User: The target is an anti-sigma factor antagonist from Streptomyces.

Target sequence: MSTYSDLRIDVREEPGRVTVADVSGPLDLHTAPFLHQQLTRTLERNPALILNLAGVSFCDSSGLNTLIRLHRRAQDAGGRLMLAAPPAHLSRMLVRTGLDTVLHRYASVGEAQAQRPAR

Starting nanobody, numbered sequentially: QVQLVESGGGSVQAGGSLRLSCAASGNLLSAYVVGWFRQAPGKEREGVAALFTFDGRAYYADSVKGRFTVSLDNAKNTVYLQMNSLKPEDTALYYCAAGRTVRISLNLDPSDYSYWGQGTQVTVSA

Computed backbone of the complex, before any changes:
């Protein structure tokens, strides 16, 4: 098994809580379709999703496009994609492309969770 | 709470077959990976077989390839392990497991599995 190309997704779903997905590894041409496939399924069950990006080691245009597509899917389902803890390299890419004005970013999972009101 | 209950274990002679079943209480479709592990006395738990729930892709330990088949019946919320050509070294307590951690390369790492059954004994005599 190769750790260089391995993308790992850990989805935490609990009743009454926003879903959190922890992502580690690269987001590139080879891994982005897998991320899209898995999280599309997650969004179908709950359209409010926090995506923890702290473990993302690399992101190119394929990875970025996947984040945009997931954002649109969440919006279309009446929910929201929340990006938590994007690493510096990804944050710079979001600013450079202007996507920082579109995608909802938070410094941590905890901060993203705090934006959701308790019932 | 997710509960996993294994069944189908027993005693067989070498060369025989058994089919293990793992029934889940309500939540197997929410798991992203399901698998089978085994532990012989005095040994560490080892992975046997696993599959992705969304498309059924499977991965097997080298020691069981060609002899064991893992499968999922979504309608019955049940995972199966068909074990053919059984050998004495297959003797172990077999566990069903499910997890929400997925890797693009499916693997048999127990740390990726969050829910575990109690186990079912398989004994293969010479």

Model: Every structure and effect on binding described here is predicted, not measured.

User: What does alanine in place of the binder's Phe54, in CDR2, do?

Model: It outperforms the starting design in silico and becomes the current lead. The starting nanobody has no reliable placement on the target, whereas this variant docks with Ala54 against the target's Gln37. The bulky ring may have obstructed that approach.

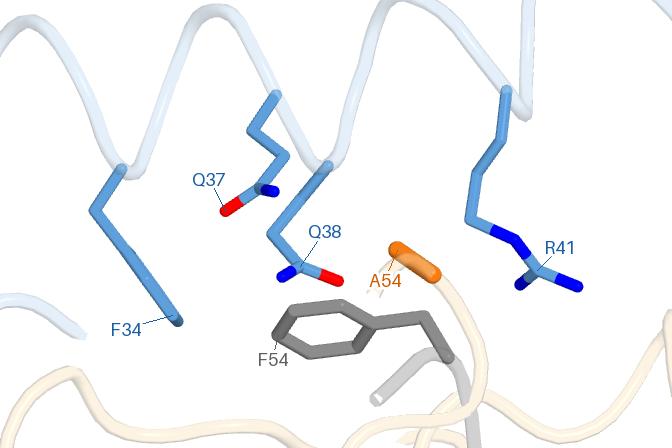
Alanine in place of Phe54 near target Gln37 and Arg41, with the old side chain gray, the new one orange and target residues blue. In every panel, a dashed line is a polar contact in that particular model; the discussion ignores those that don't recur across predictions.

User: And phenylalanine in place of Arg103, in CDR3?

Model: Predicted affinity decreases sharply, so Arg103 stays. It lies against the target's Asp6 and Arg8, and with phenylalanine no convincing complex forms. An aromatic ring probably suits this charged patch poorly.

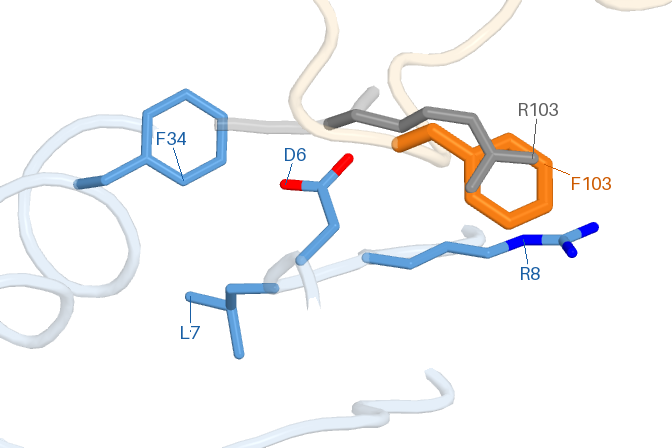
Phenylalanine in place of Arg103, overlaid on the earlier pose beside target Asp6 and Arg8.

User: What about lysine in place of Arg57, in CDR2?

Model: Predicted affinity increases, and the change is kept. Arg57 only grazes the target's Phe34 and Gln37, and lysine makes no lasting contact, so the contacts do not explain the gain.

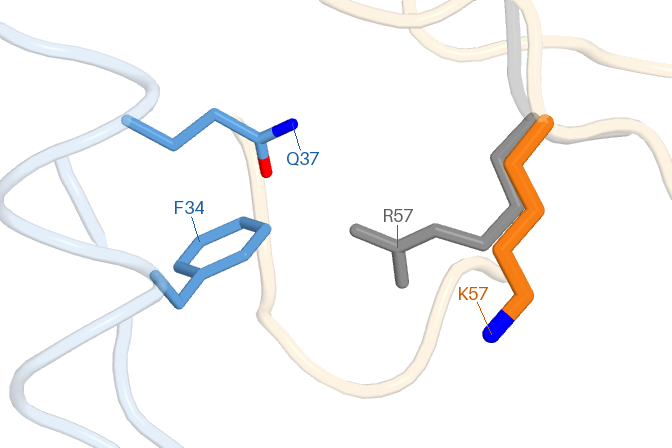
Lysine in place of Arg57, near target Phe34 and Gln37.

User: Suppose we combine tryptophan in place of Tyr32, isoleucine in place of Ala54 and methionine in place of Val102, one in each CDR.

Model: That variant greatly underperforms the current lead in silico and is dropped. Tyr32 hydrogen-bonds to the target's Thr42 and Arg45, Ala54 skims the same helix, and Val102 nestles against target Ile9, Phe34 and Gln38. With all three enlarged, the binder has no dependable placement. Crowding is plausible, but no single change can be blamed.

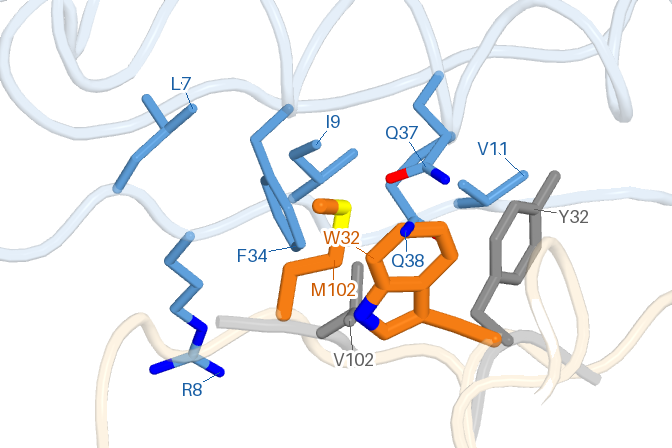
Tryptophan in place of Tyr32 and methionine in place of Val102, overlaid on the earlier pose near target Ile9, Val11 and Phe34.

User: How does asparagine in place of Arg100, in CDR3, fare?

Model: It outperforms the current lead in silico and is carried forward. Both residues form a backbone-to-backbone hydrogen bond with the target's Val11, but asparagine also packs against it. The shorter, neutral side chain may settle more easily along this target strand.

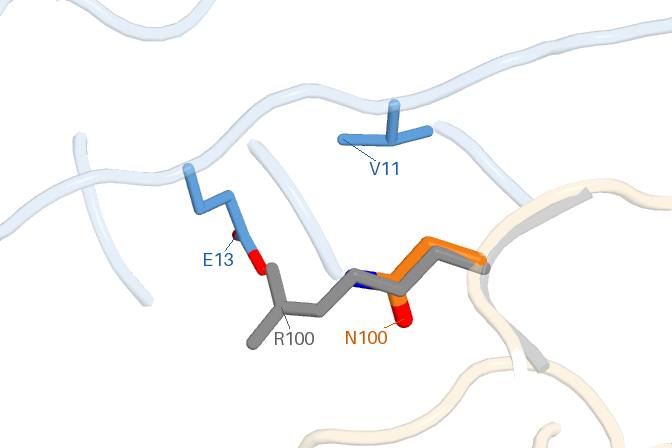
Asparagine in place of Arg100, beside target Val11 and Glu13.

User: What happens with lysine in place of Arg103?

Model: Predicted affinity decreases steeply, and the current lead stands. Arg103 now forms a salt bridge with the target's Asp6 while resting against the similarly charged Arg8. Lysine preserves the charge, yet the variant cannot be placed reliably. Arginine's reach toward Asp6 may matter in this particular design.

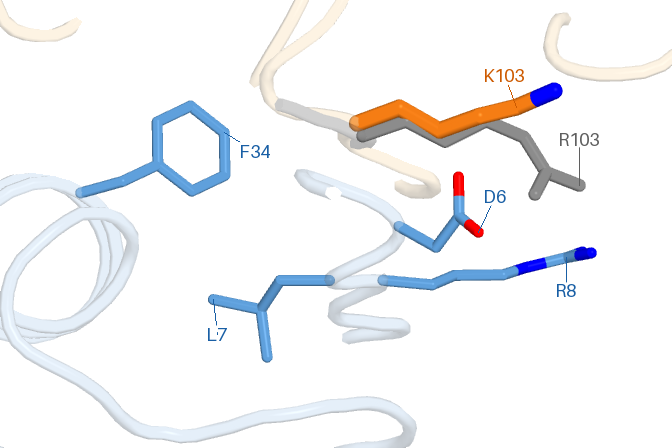
Lysine in place of Arg103, near target Asp6 and Arg8.

User: And leucine in place of Tyr32, in CDR1?

Model: Predicted affinity is essentially unchanged, so tyrosine stays. It touches the target's Val11, Glu13 and Arg45 and hydrogen-bonds to Thr42 and Arg45, while leucine retains only the Val11 contact. This suggests that hydrophobic packing on Val11 matters more here than the hydrogen bonds.

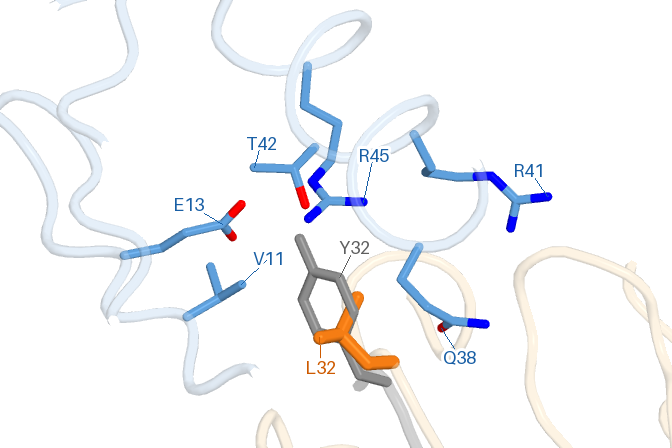
Leucine in place of Tyr32, among target Val11, Glu13, Thr42 and Arg45.

User: What about phenylalanine in place of Ala31 in CDR1, with lysine in place of Arg103 and asparagine in place of Leu106 in CDR3?

Model: Together they outperform the current lead in silico, and all three are kept. Phe31, like alanine, only brushes the target's Arg41, and neither residue at 106 makes a persistent contact. Lys103 still lies against target Arg8 but lacks the salt bridge to Asp6, while the binder's Asp112 gains one with Arg8. That new pairing may offset the loss. Lysine alone was strongly unfavorable, so its effect evidently depends on its companions, though neither can be singled out.

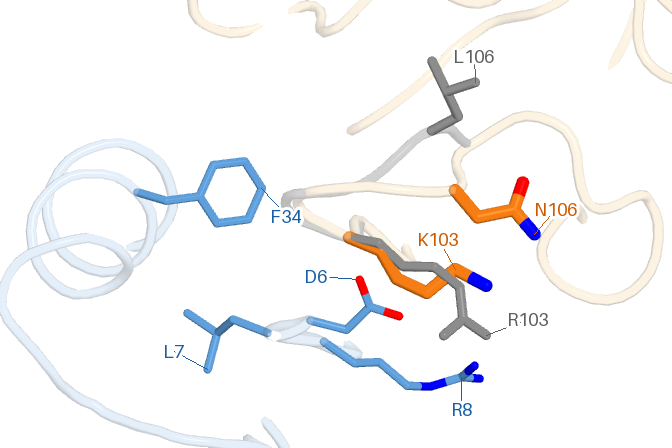
Lysine in place of Arg103 and asparagine in place of Leu106, near target Asp6, Leu7 and Arg8.

User: What does aspartate in place of the binder's Phe31 do?

Model: It underperforms by a wide margin in silico, so Phe31 remains. The ring makes only glancing contact with the target's Arg41, yet with aspartate no trustworthy complex emerges. An acid might seem a natural partner for arginine, and the contacts leave this loss unexplained.

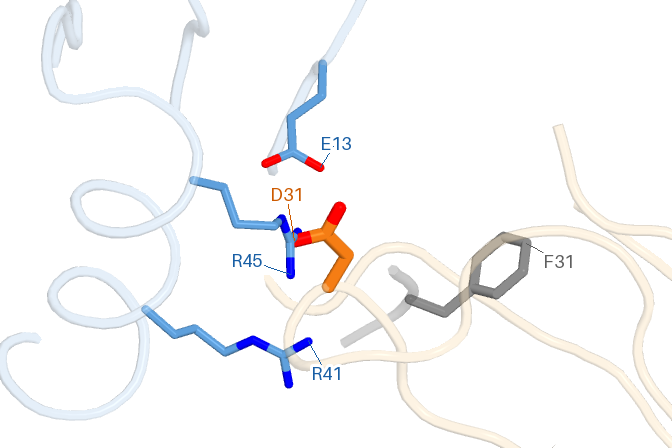
Aspartate in place of Phe31, overlaid on the earlier pose near target Glu13, Arg41 and Arg45.

User: And tryptophan in place of Val102, in CDR3?

Model: Predicted affinity decreases greatly, and valine is retained. Val102 pairs its backbone with the target's Ile9 and tucks its side chain among Ile9, Phe34 and Gln38, where strand meets helix. The tryptophan variant has no clear docking position, probably because its double ring is too large for that space.

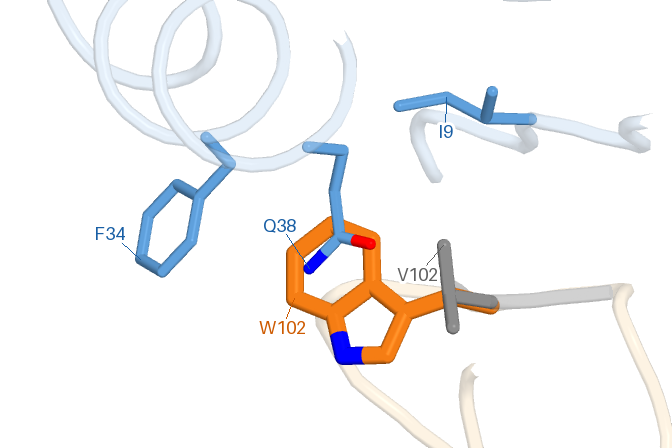
Tryptophan in place of Val102, among target Ile9, Phe34 and Gln38.

User: What if the binder has arginine back in place of Asn100?

Model: The reversal underperforms in silico and is not kept. The backbone bond to the target's Val11 survives, but the packing against it goes. The binder's Leu29 and Ser30 also lose their backbone hydrogen bonds to target Arg45, and Tyr32 stops packing against it, suggesting that arginine here disturbs CDR1.

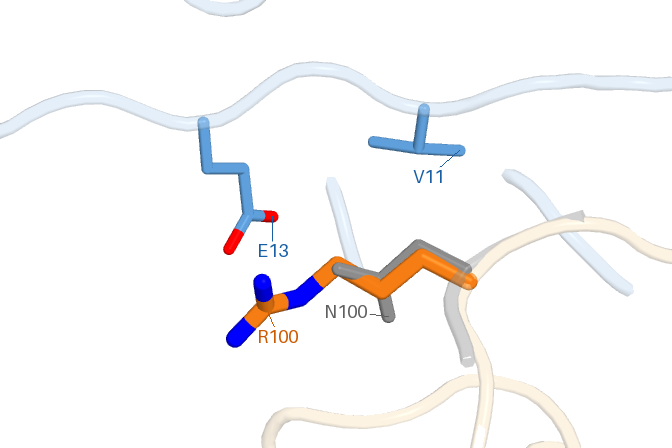
Arginine in place of Asn100, beside target Val11 and Glu13.

User: How about lysine in place of Asn100?

Model: Predicted affinity holds about level, so asparagine stays. Lysine keeps both the backbone bond and the packing with the target's Val11 and adds a salt bridge to Glu13, while the binder's Ser30 loses its bond to target Arg45. These effects may cancel. Positive charge alone therefore seems not to explain arginine's result.

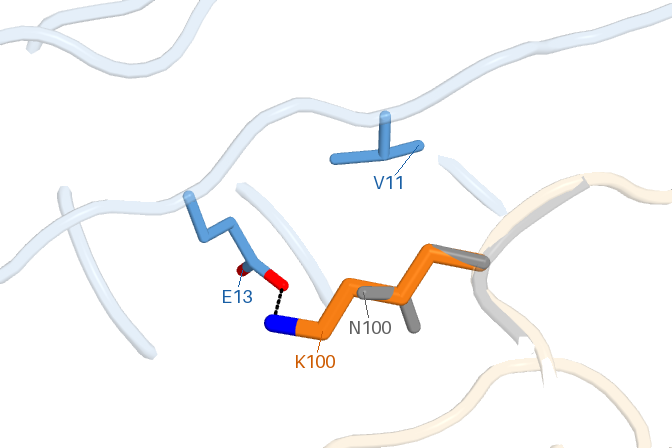
Lysine in place of Asn100, beside target Val11 and Glu13.

User: What comes of alanine in place of Ile104, in CDR3?

Model: Predicted affinity increases, making this the current lead. Isoleucine packs against the target's Leu7, Thr31 and Phe34. Alanine packs only against Phe34, but keeps the backbone pairing with Leu7 and adds a backbone hydrogen bond to Asp6. Elsewhere, the binder's Ala54 settles against target Arg41, while Asn100 loses its packing on target Val11. A smaller side chain may let the CDR3 backbone sit closer.

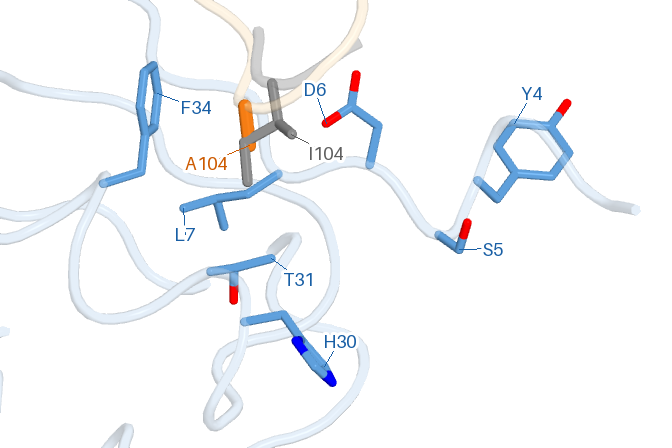
Alanine in place of Ile104, near target Asp6, Leu7, Thr31 and Phe34.

User: And leucine in place of Phe52, in CDR2?

Model: This variant outperforms the current lead in silico and replaces it. Both side chains rest on the target's Phe34, so the contacts show no clear cause. Leucine may simply fit that ring better while remaining hydrophobic.

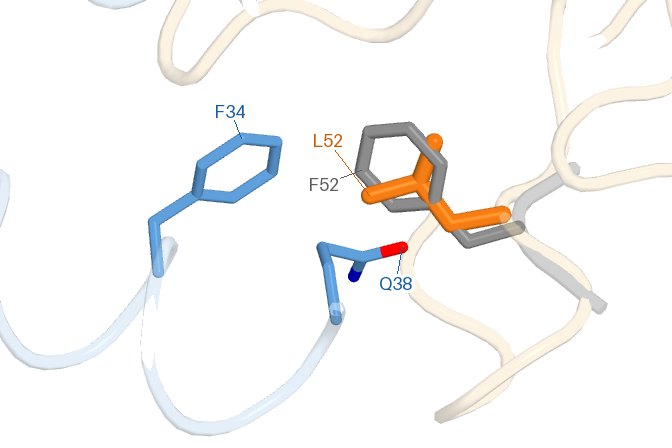
Leucine in place of Phe52, beside target Phe34 and Gln38.

User: What about proline in place of Leu52 and valine in place of Ala54 in CDR2, plus histidine in place of Asn106 in CDR3?

Model: Predicted affinity decreases markedly, and none is kept. Pro52 gives up the packing on the target's Phe34 and just reaches Gln38, while His106 loses the backbone hydrogen bond that Asn106 now makes to target Asp6. Val54 touches target Gln37 as well as Arg41. The lost contacts, or proline's constraint on the backbone, could be responsible, but the effects cannot be separated.

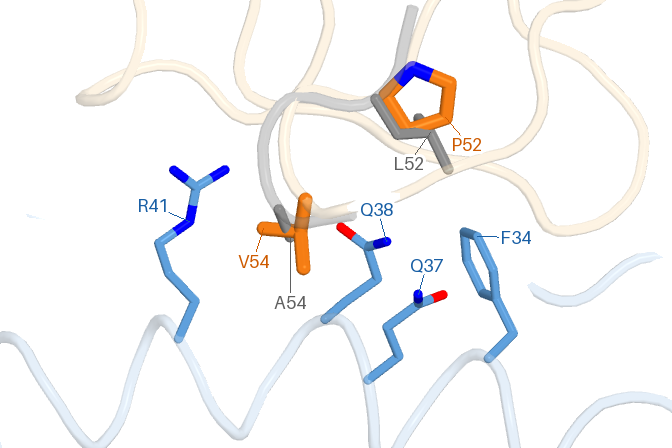
Valine in place of Ala54 and proline in place of Leu52, near target Phe34, Gln37, Gln38 and Arg41.

User: Which design comes out best overall?

Model: The one carrying Phe31, Leu52, Ala54, Lys57, Asn100, Lys103, Ala104 and Asn106. It far outperforms the starting nanobody in silico, with a confidently predicted interface.

Its sequence: QVQLVESGGGSVQAGGSLRLSCAASGNLLSFYVVGWFRQAPGKEREGVAALLTADGKAYYADSVKGRFTVSLDNAKNTVYLQMNSLKPEDTALYYCAAGNTVKASNNLDPSDYSYWGQGTQVTVSA

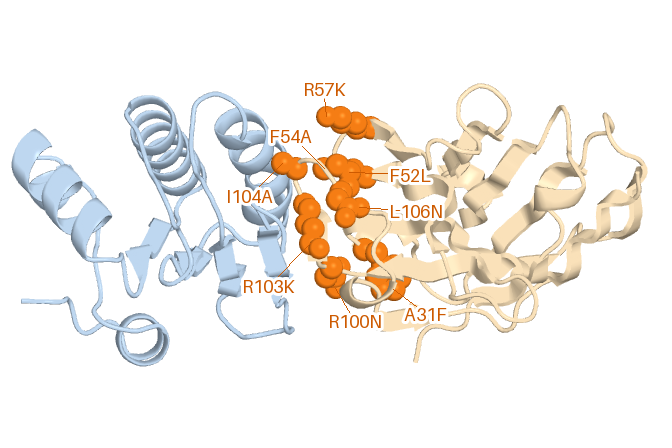
The whole final complex, with the target pale blue, the binder pale orange and side chains that differ from the start as orange spheres.

User: What does this target want from a binder?

Model: The predictions favor a CDR3 that runs along the target's strand and adjoining loop, with binder positions 100, 102 and 104 pairing backbone to backbone with Val11, Ile9 and Leu7. They prefer asparagine or lysine over arginine at 100, compact valine at 102 and alanine over isoleucine at 104. Polar partners surround this pairing: binder Thr101 meets target Asp10, Ser105 and Asn106 meet Asp6, and Asp112 meets Arg8. Binder position 103 suits a positive side chain, though lysine is favored only alongside other changes.

Against the target's helix, the models favor leucine at binder position 52 on Phe34 and a small residue at 54 beside Arg41. The CDR1 backbone hydrogen-bonds to target Arg41 and Arg45, while tyrosine or leucine at binder position 32 covers the strand's Val11.

In the binder, the predictions argue against aromatic bulk at 54, 102 or 103, and against aspartate at 31. Proline at 52 is also suspect, though it appears only in combination.